# Fitting a minibinder to the surface of RipA

RipA is a helix-turn-helix transcriptional regulator from Actinomycetes. The site explored here, with a 71-residue minibinder, was a mostly helical surface combining small and bulky nonpolar side chains with an arginine.

The target sequence, which may be one domain of the protein: MPTDPRARAIAEQLIAHPADQRELTAWADHVHAGVRTLSRLFRAETGLSFATWRTQVRIRAAIPMLAGGTPVNAAARAVGYRKPSAFIAAFRRVTGHTPGTYLTTPR

The starting binder: SDSDDSAERARNGKIVLKIMKKNYPDSDIYKKFEKSGSYDEIVRAFASGTFSAKDMRILLKIFVKMQREAR

Backbone model:
Amino acid sequence: MPTDPRARAIAEQLIAHPADQRELTAWADHVHAGVRTLSRLFRAETGLSFATWRTQVRIRAAIPMLAGGTPVNAAARAVGYRKPSAFIAAFRRVTGHTPGTYLTTPR
Amino acid sequence: SDSDDSAERARNGKIVLKIMKKNYPDSDIYKKFEKSGSYDEIVRAFASGTFSAKDMRILLKIFVKMQREAR
Repeated sequence: MPTDPRARAIAEQLIAHPADQRELTAWADHVHAGVRTLSRLFRAETGLSFATWRTQVRIRAAIPMLAGGTPVNAAARAVGYRKPSAFIAAFRRVTGHTPGTYLTTPR
Repeated sequence: SDSDDSAERARNGKIVLKIMKKNYPDSDIYKKFEKSGSYDEIVRAFASGTFSAKDMRILLKIFVKMQREAR
């Protein structure tokens, strides 16, 4: 979690609404900050770029949905992916597994 | 509907806490959520990524177990 009040407000909004499509430029306008300032704050305070941090939030938000029975396409849309293929790629990048492999593995 | 989703979230919350208590009673995660944790709080904390890598793996295992027990 970022500690700067502006970066933290963005982070809290994305955790609550992972499907929010605003890029860092729109967020900068929203919190009245420079884009390079927010980019630096996210890297310094989270160790990740804004885009990478958002991807991780989205995938982590999707995992409980998938575990609760939400279909892959519906979970993808709920966390901000228009294309299921982009969601599956991001999910694999973050977790090391596809959504199907991750939650349908035989016991 | 929102009421159907709310009931499912409450059920999932009970399942998750039961799994934590049975399988991970000494974990920092169980200690954090045992008294007052809701499913939504657990989900948001998981999404925030504020736990250690060990605790994040424990949460992943808990969600997988929840899926199997919710059947």

The binder faced the site mainly with helices 3 and 4. Helix 3 lay across target I15, R60, A61, I63 and P64, while helix 4 reached target R60, P64, A67 and Y102. Each variant was built on the best design so far, the incumbent, and compared with it. All structures and changes in binding here were computed, not measured.

## The seam between helices 3 and 4

The first variant was T50V+F63V. Binder T50, in the loop between the helices, rested against target M1, and binder F63 lay on target P64. The prediction classed the pair as affinity-lowering, and the starting design stayed. No reliable bound arrangement emerged. Shrinking a ring to valine may have uncovered the proline, though the loop mutation could also have contributed.

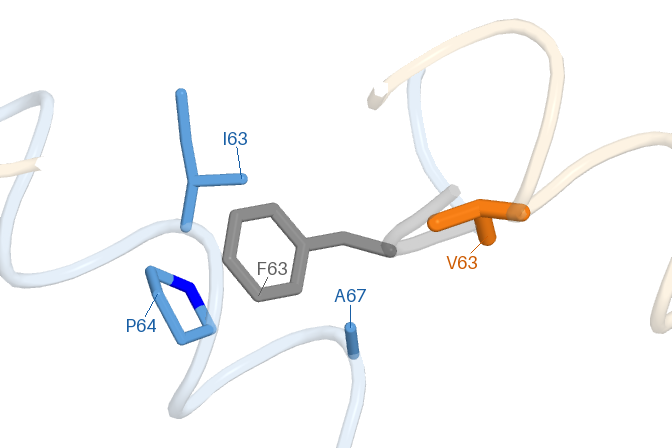
F63V laid onto the earlier pose near target I63, P64 and A67, with the old side chain gray, the new one orange and target residues blue. These views use one predicted model apiece and draw its polar contacts as dashes; the discussion ignores those that don't recur across predictions.

Next came F46Y+G49K. Binder F46 nestled against target R60, I63 and P64, with its backbone hydrogen-bonded to that arginine, which binder G49 only grazed. Once mutated, the binder was predicted to grip far more loosely than the incumbent, and it could not be placed with confidence. A hydroxyl in a nonpolar patch or a positive charge beside an arginine could each be costly, but the pair did not separate them.

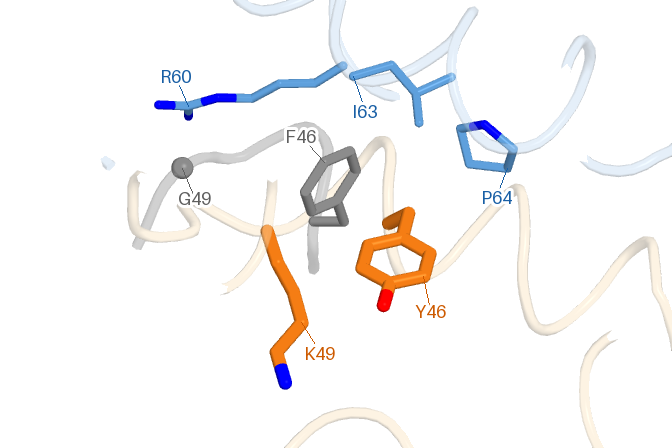
F46Y+G49K beside target R60, I63 and P64.

## The ends of the binder

Q67G removed a side chain near the end of helix 4 that had leaned on target A67. The takeaway was that predicted binding improved, and Q67G entered the incumbent. The glycine only brushed target A67 and G68. Glycine is usually a poor choice within a helix, but near the end it may have let the binder settle closer to these small residues.

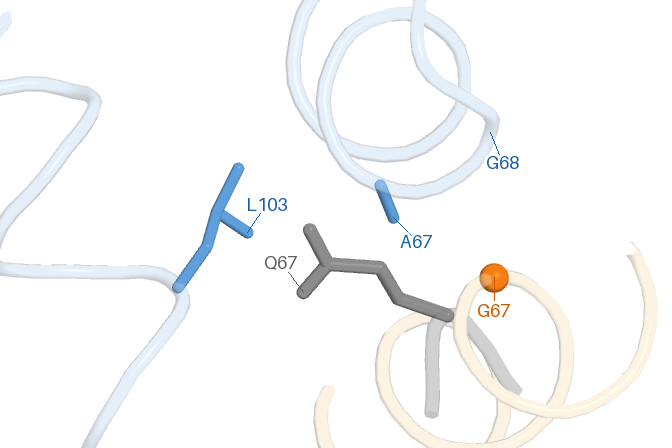
Q67G with target A67, G68 and L103.

D2S changed a helix 1 residue with no lasting contact with RipA. The variant was computed to be affinity-preserving and was not kept. Serine made no steady contact either, which probably explains why losing the charge mattered so little.

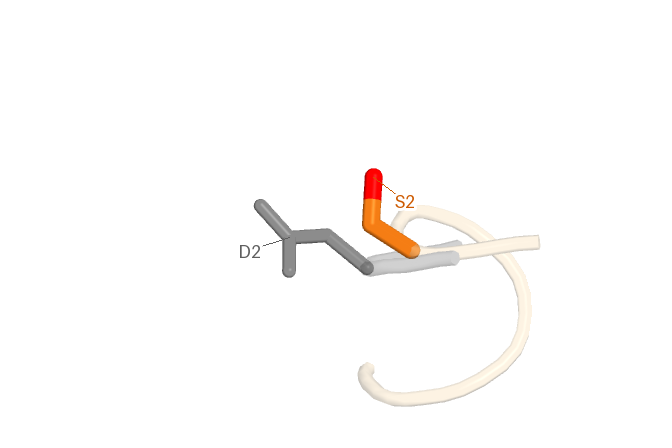
D2S, with no target residue near enough to draw.

## The loop and its flanking helices

G49W put the largest side chain in place of the loop glycine that skimmed target R60. With this mutation, the modelled grip was far looser than the incumbent's, and no dependable pose was found. The loop may need glycine's small size or unusual backbone freedom, a reading that also fits the earlier variant containing G49K.

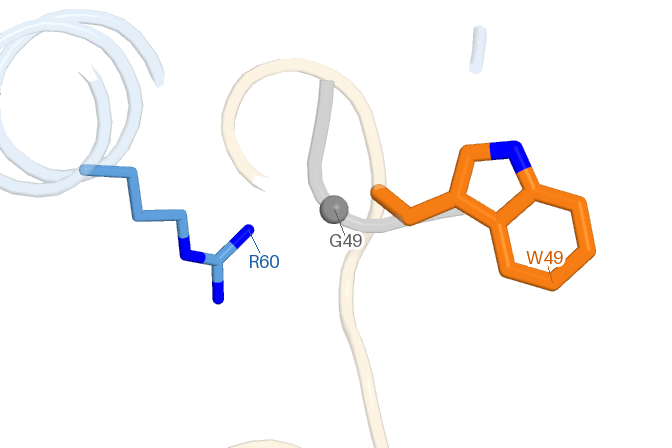
G49W next to target R60.

V43W+G67I enlarged binder V43, which sat on target P64, and binder G67, which lightly touched target A67 and G68. Here predicted binding deteriorated sharply. With no trustworthy complex to inspect, crowding was a plausible cause, but it could not be pinned on either position.

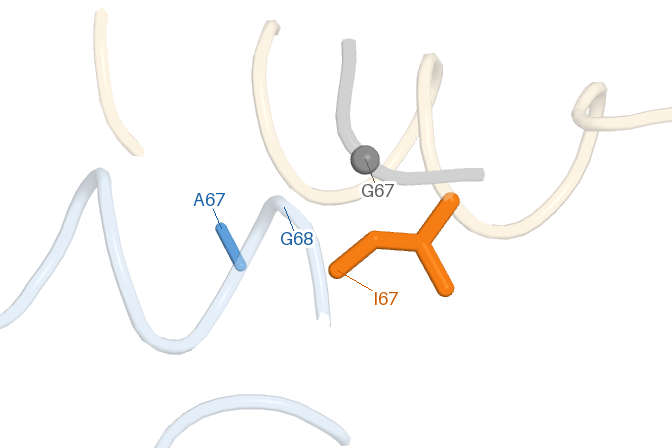
G67I laid onto the earlier pose beside target A67 and G68.

Y39F+R57F altered the fringe of the interface, where binder Y39 just reached target P64 and binder R57 just reached target R107. The pair came out as strongly affinity-lowering in the prediction, and its placement was uncertain. Such faint original contacts did not explain so large a loss.

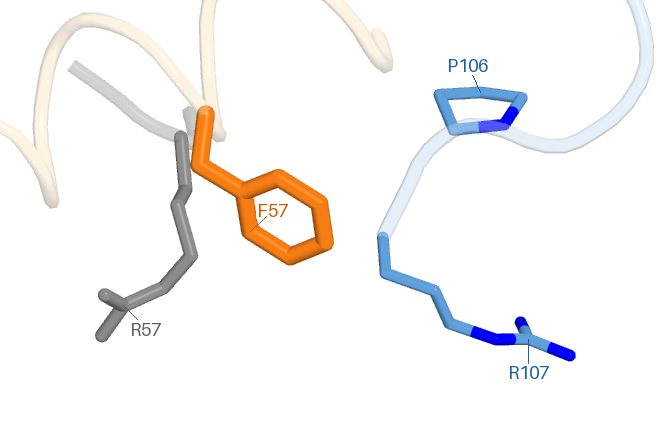
R57F laid onto the earlier pose near target P106 and R107.

## Helix 3 against target I15 and R60

S48A took the hydroxyl off a helix 3 residue lying against target I15. Once it was made, the binder was expected to hold RipA more tightly, and S48A joined Q67G in the incumbent. Alanine kept the same contact. It probably suited the nonpolar isoleucine better, and its strong preference for helices may have steadied this stretch.

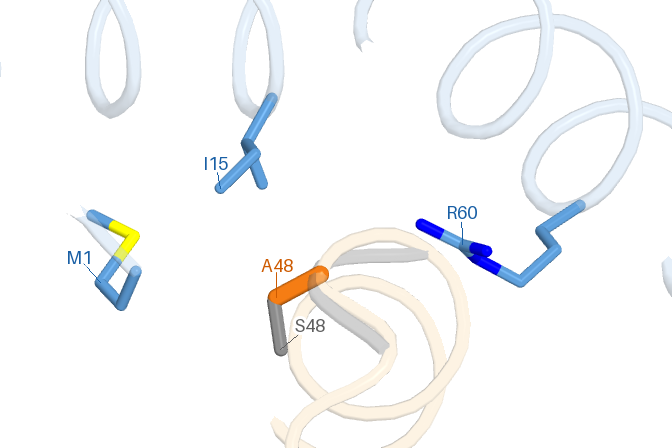
S48A with target M1, I15 and R60.

F46R+F63Y changed both of the binder phenylalanines that covered target P64; F46 also met target R60 and I63. The upshot was a steep fall in computed binding, with no credible docked structure. The new arginine may have repelled target R60, and the tyrosine hydroxyl may have lacked a partner, but their shares were unknown.

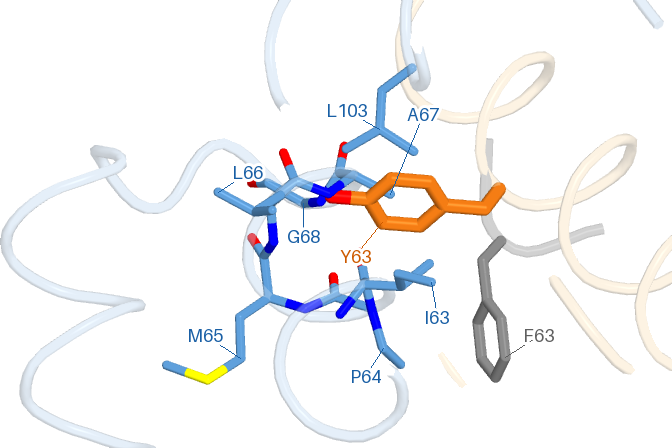
F63Y laid onto the earlier pose among target residues including I63, P64, A67 and L103.

A47D replaced an alanine that fitted against target A61 and hydrogen-bonded through its backbone to target R60. The prediction marked it as severely affinity-lowering and gave no clear pose. A nearby arginine does not guarantee a salt bridge: the aspartate probably faced a tight, nonpolar spot where its charge would be expensive to bury.

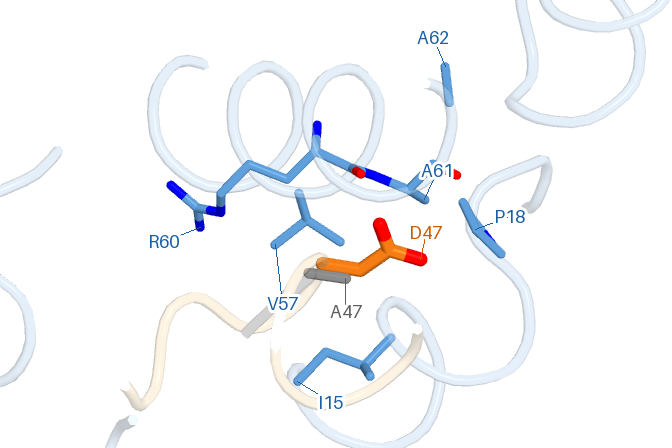
A47D laid onto the earlier pose among target residues including I15, V57, R60 and A61.

In R44E+M56I, the outgoing binder arginine lay along target I15, while the methionine by now made only glancing contact with target R60. After both mutations, the predicted hold was much weaker than the incumbent's, and the binding geometry was unresolved. Glutamate reversed the charge and shortened the hydrocarbon stretch available to the isoleucine, which may have hurt, although M56I could not be excluded.

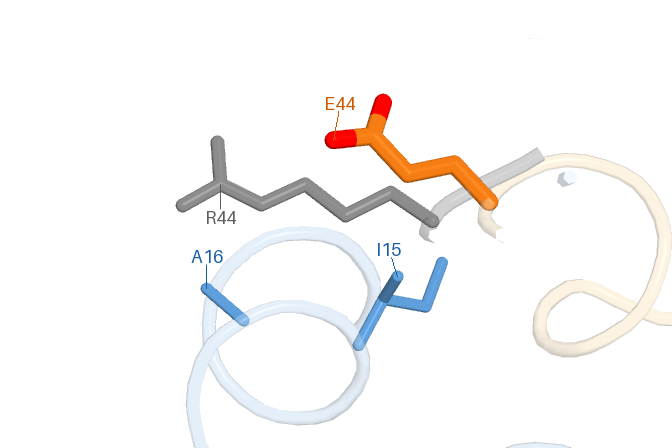
R44E beside target I15 and A16.

## Helix 4 against target A67 and Y102

G67I was then tried alone, replacing the glycine that skirted target A67 and G68. The takeaway was that modelled binding deteriorated. Isoleucine pressed on target L66, A67 and L103, and the binder shifted. Binder L60 gained contact with target I63, and binder F63 with target I63 and A67, but binder R71 lost a hydrogen bond to the backbone of target A67. The added bulk seemed to push the helix out of a better position. This loss was smaller than for V43W+G67I, hinting that the tryptophan had done harm too, though S48A had arrived in between.

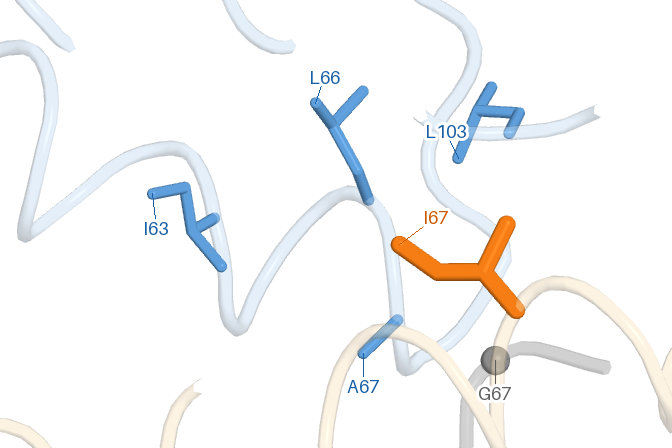
G67I with target I63, L66, A67 and L103, the old binder laid onto the new pose.

F63I exchanged the ring on target P64 for a branched side chain. It was computed to be strongly affinity-lowering. The binder moved, and the isoleucine met target I63, A67 and Y102 instead of the proline. Binder Y39, V43 and A47 picked up target M65, A61 and I15 respectively, while the hydrogen bonds from binder F46 to target R60 and from binder R71 to target A67 disappeared.

Aromatic rings stack well on proline, so phenylalanine may have held the binder in register. That fits the loss with T50V+F63V, though the contacts did not explain why that loss was milder.

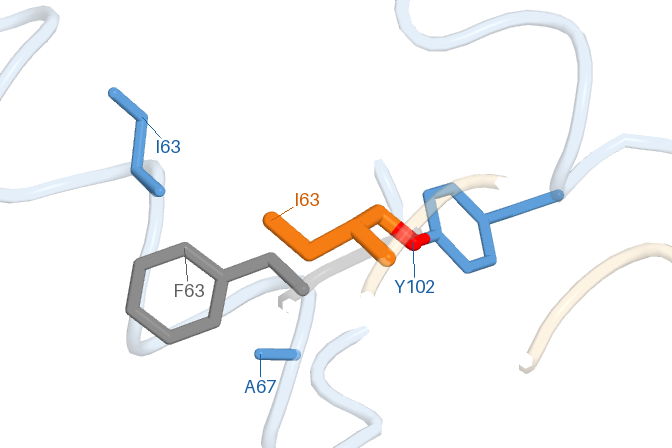
F63I with target I63, A67 and Y102, the old binder laid onto the new pose.

L60V+K61R combined a change to binder L60, which rested on target Y102, with one to binder K61, which had no persistent partner. With both made, the binder was predicted to grip more tightly, and the variant became the incumbent. Valine stayed on the tyrosine, and the arginine hydrogen-bonded to the backbone of target R107. Binder V64 also gained contact with target L103, while the bond from binder R71 to target A67 was lost. Arginine's reach and valine's compactness may both have helped, but neither was tested alone.

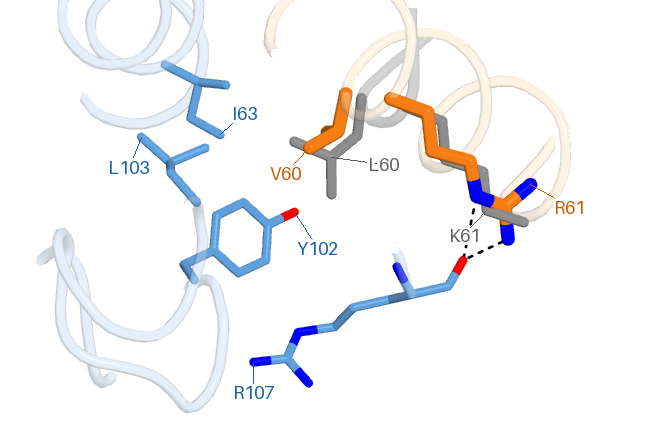
L60V+K61R with target I63, Y102, L103 and R107.

## The center and rim of the interface

A47I returned to the binder alanine that sat on target A61 and bonded to target R60. The result was that predicted binding worsened. Isoleucine kept the backbone hydrogen bond and touched target I15, V57 and A61. Elsewhere, binder V43 left target P64, binder A48 left target I15, and binder R61 lost its bond to target R107. Together with A47D, this suggested a space sized for alanine, where a larger residue levered its neighbors away.

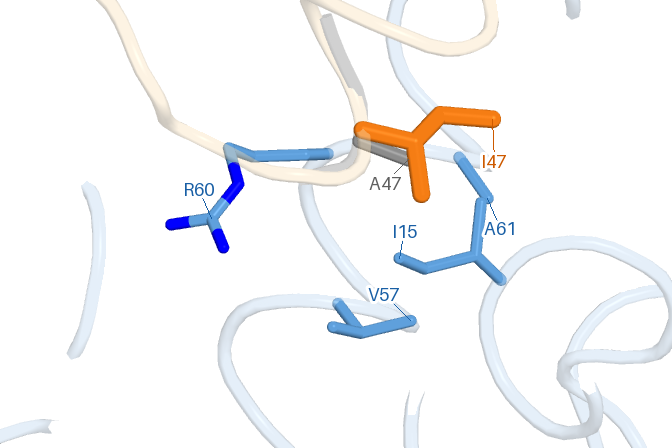
A47I among target I15, V57, R60 and A61.

G67N put a polar side chain on the glycine that grazed target A67 and G68. The calculation labelled it affinity-lowering. Asparagine lay against both residues and hydrogen-bonded to the backbone of target A67, but binder V64 came off target L103, even as binder M56 settled on target R60. Glutamine, isoleucine and asparagine had all trailed glycine here, so leaving room seemed to matter more than adding a local contact.

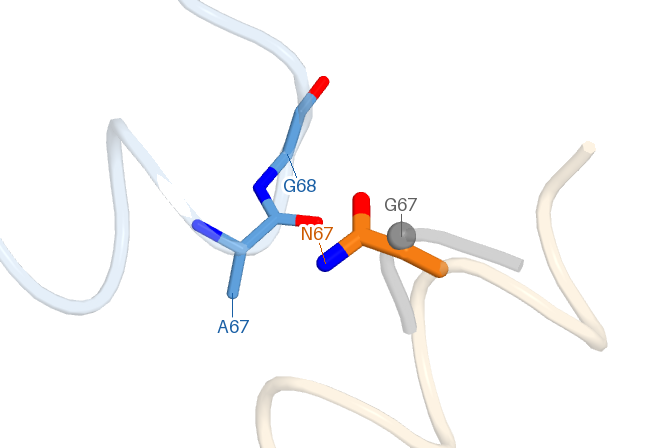
G67N beside target A67 and G68.

S38D added a charge at a binder loop position with no stable target contact. Once it was made, the expected grip was about as tight as the incumbent's, so it was not carried forward. Aspartate found no steady partner either, and a new packing contact between binder R61 and target R107 brought no evident benefit.

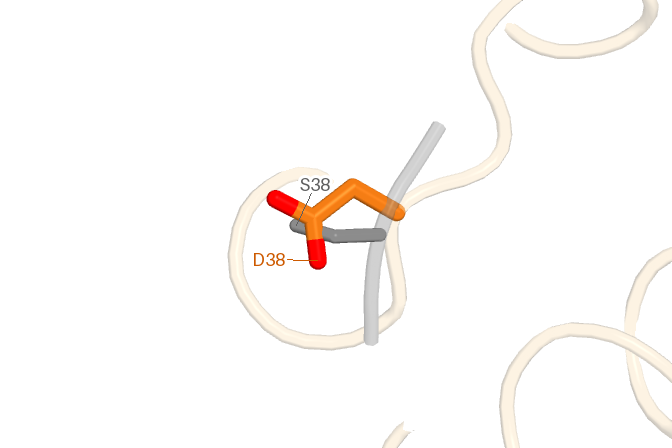
S38D, with no target residue close enough to show.

## What RipA asks of a binder

The best design carried S48A+L60V+K61R+Q67G. It was predicted to bind far better than the starting design, and its interface was modelled with confidence.

Its sequence: SDSDDSAERARNGKIVLKIMKKNYPDSDIYKKFEKSGSYDEIVRAFAAGTFSAKDMRILVRIFVKMGREAR

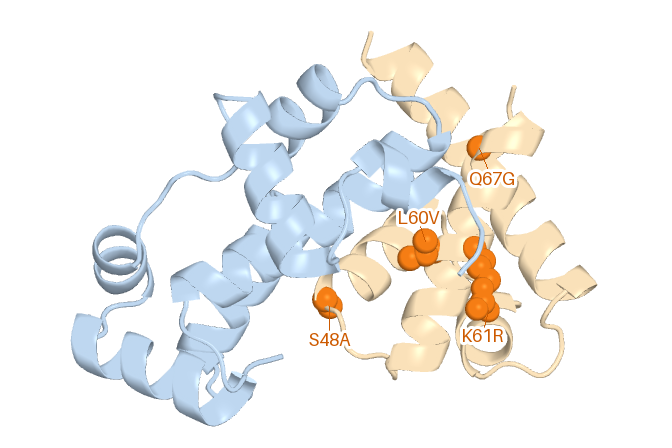
The whole final complex, with the target pale blue, the binder pale orange and side chains that differ from the start as orange spheres.

The predictions favored a nonpolar center, with binder V43, F46 and F63 gathered around target P64. The case for phenylalanine was clearest at binder position 63, since V43 and F46 were changed only in pairs. The backbones of binder F46 and A47 held target R60. Alanine was preferred at binder position 47, against target A61, and at 48, which shared target I15 with binder R44.

On helix 4, they favored binder V60 on target Y102 in combination with binder R61 reaching the backbone of target R107, supported by binder V64 on target L103. Glycine fared best of the residues tried at binder positions 49 and 67.

They argued against bulk at binder positions 47, 49 and 67, a negative charge at 47, and losing the ring at 63. Changes away from the interface made little difference. Within it, the predictions favored small residues at the tight spots, even when a larger one could touch more of the target.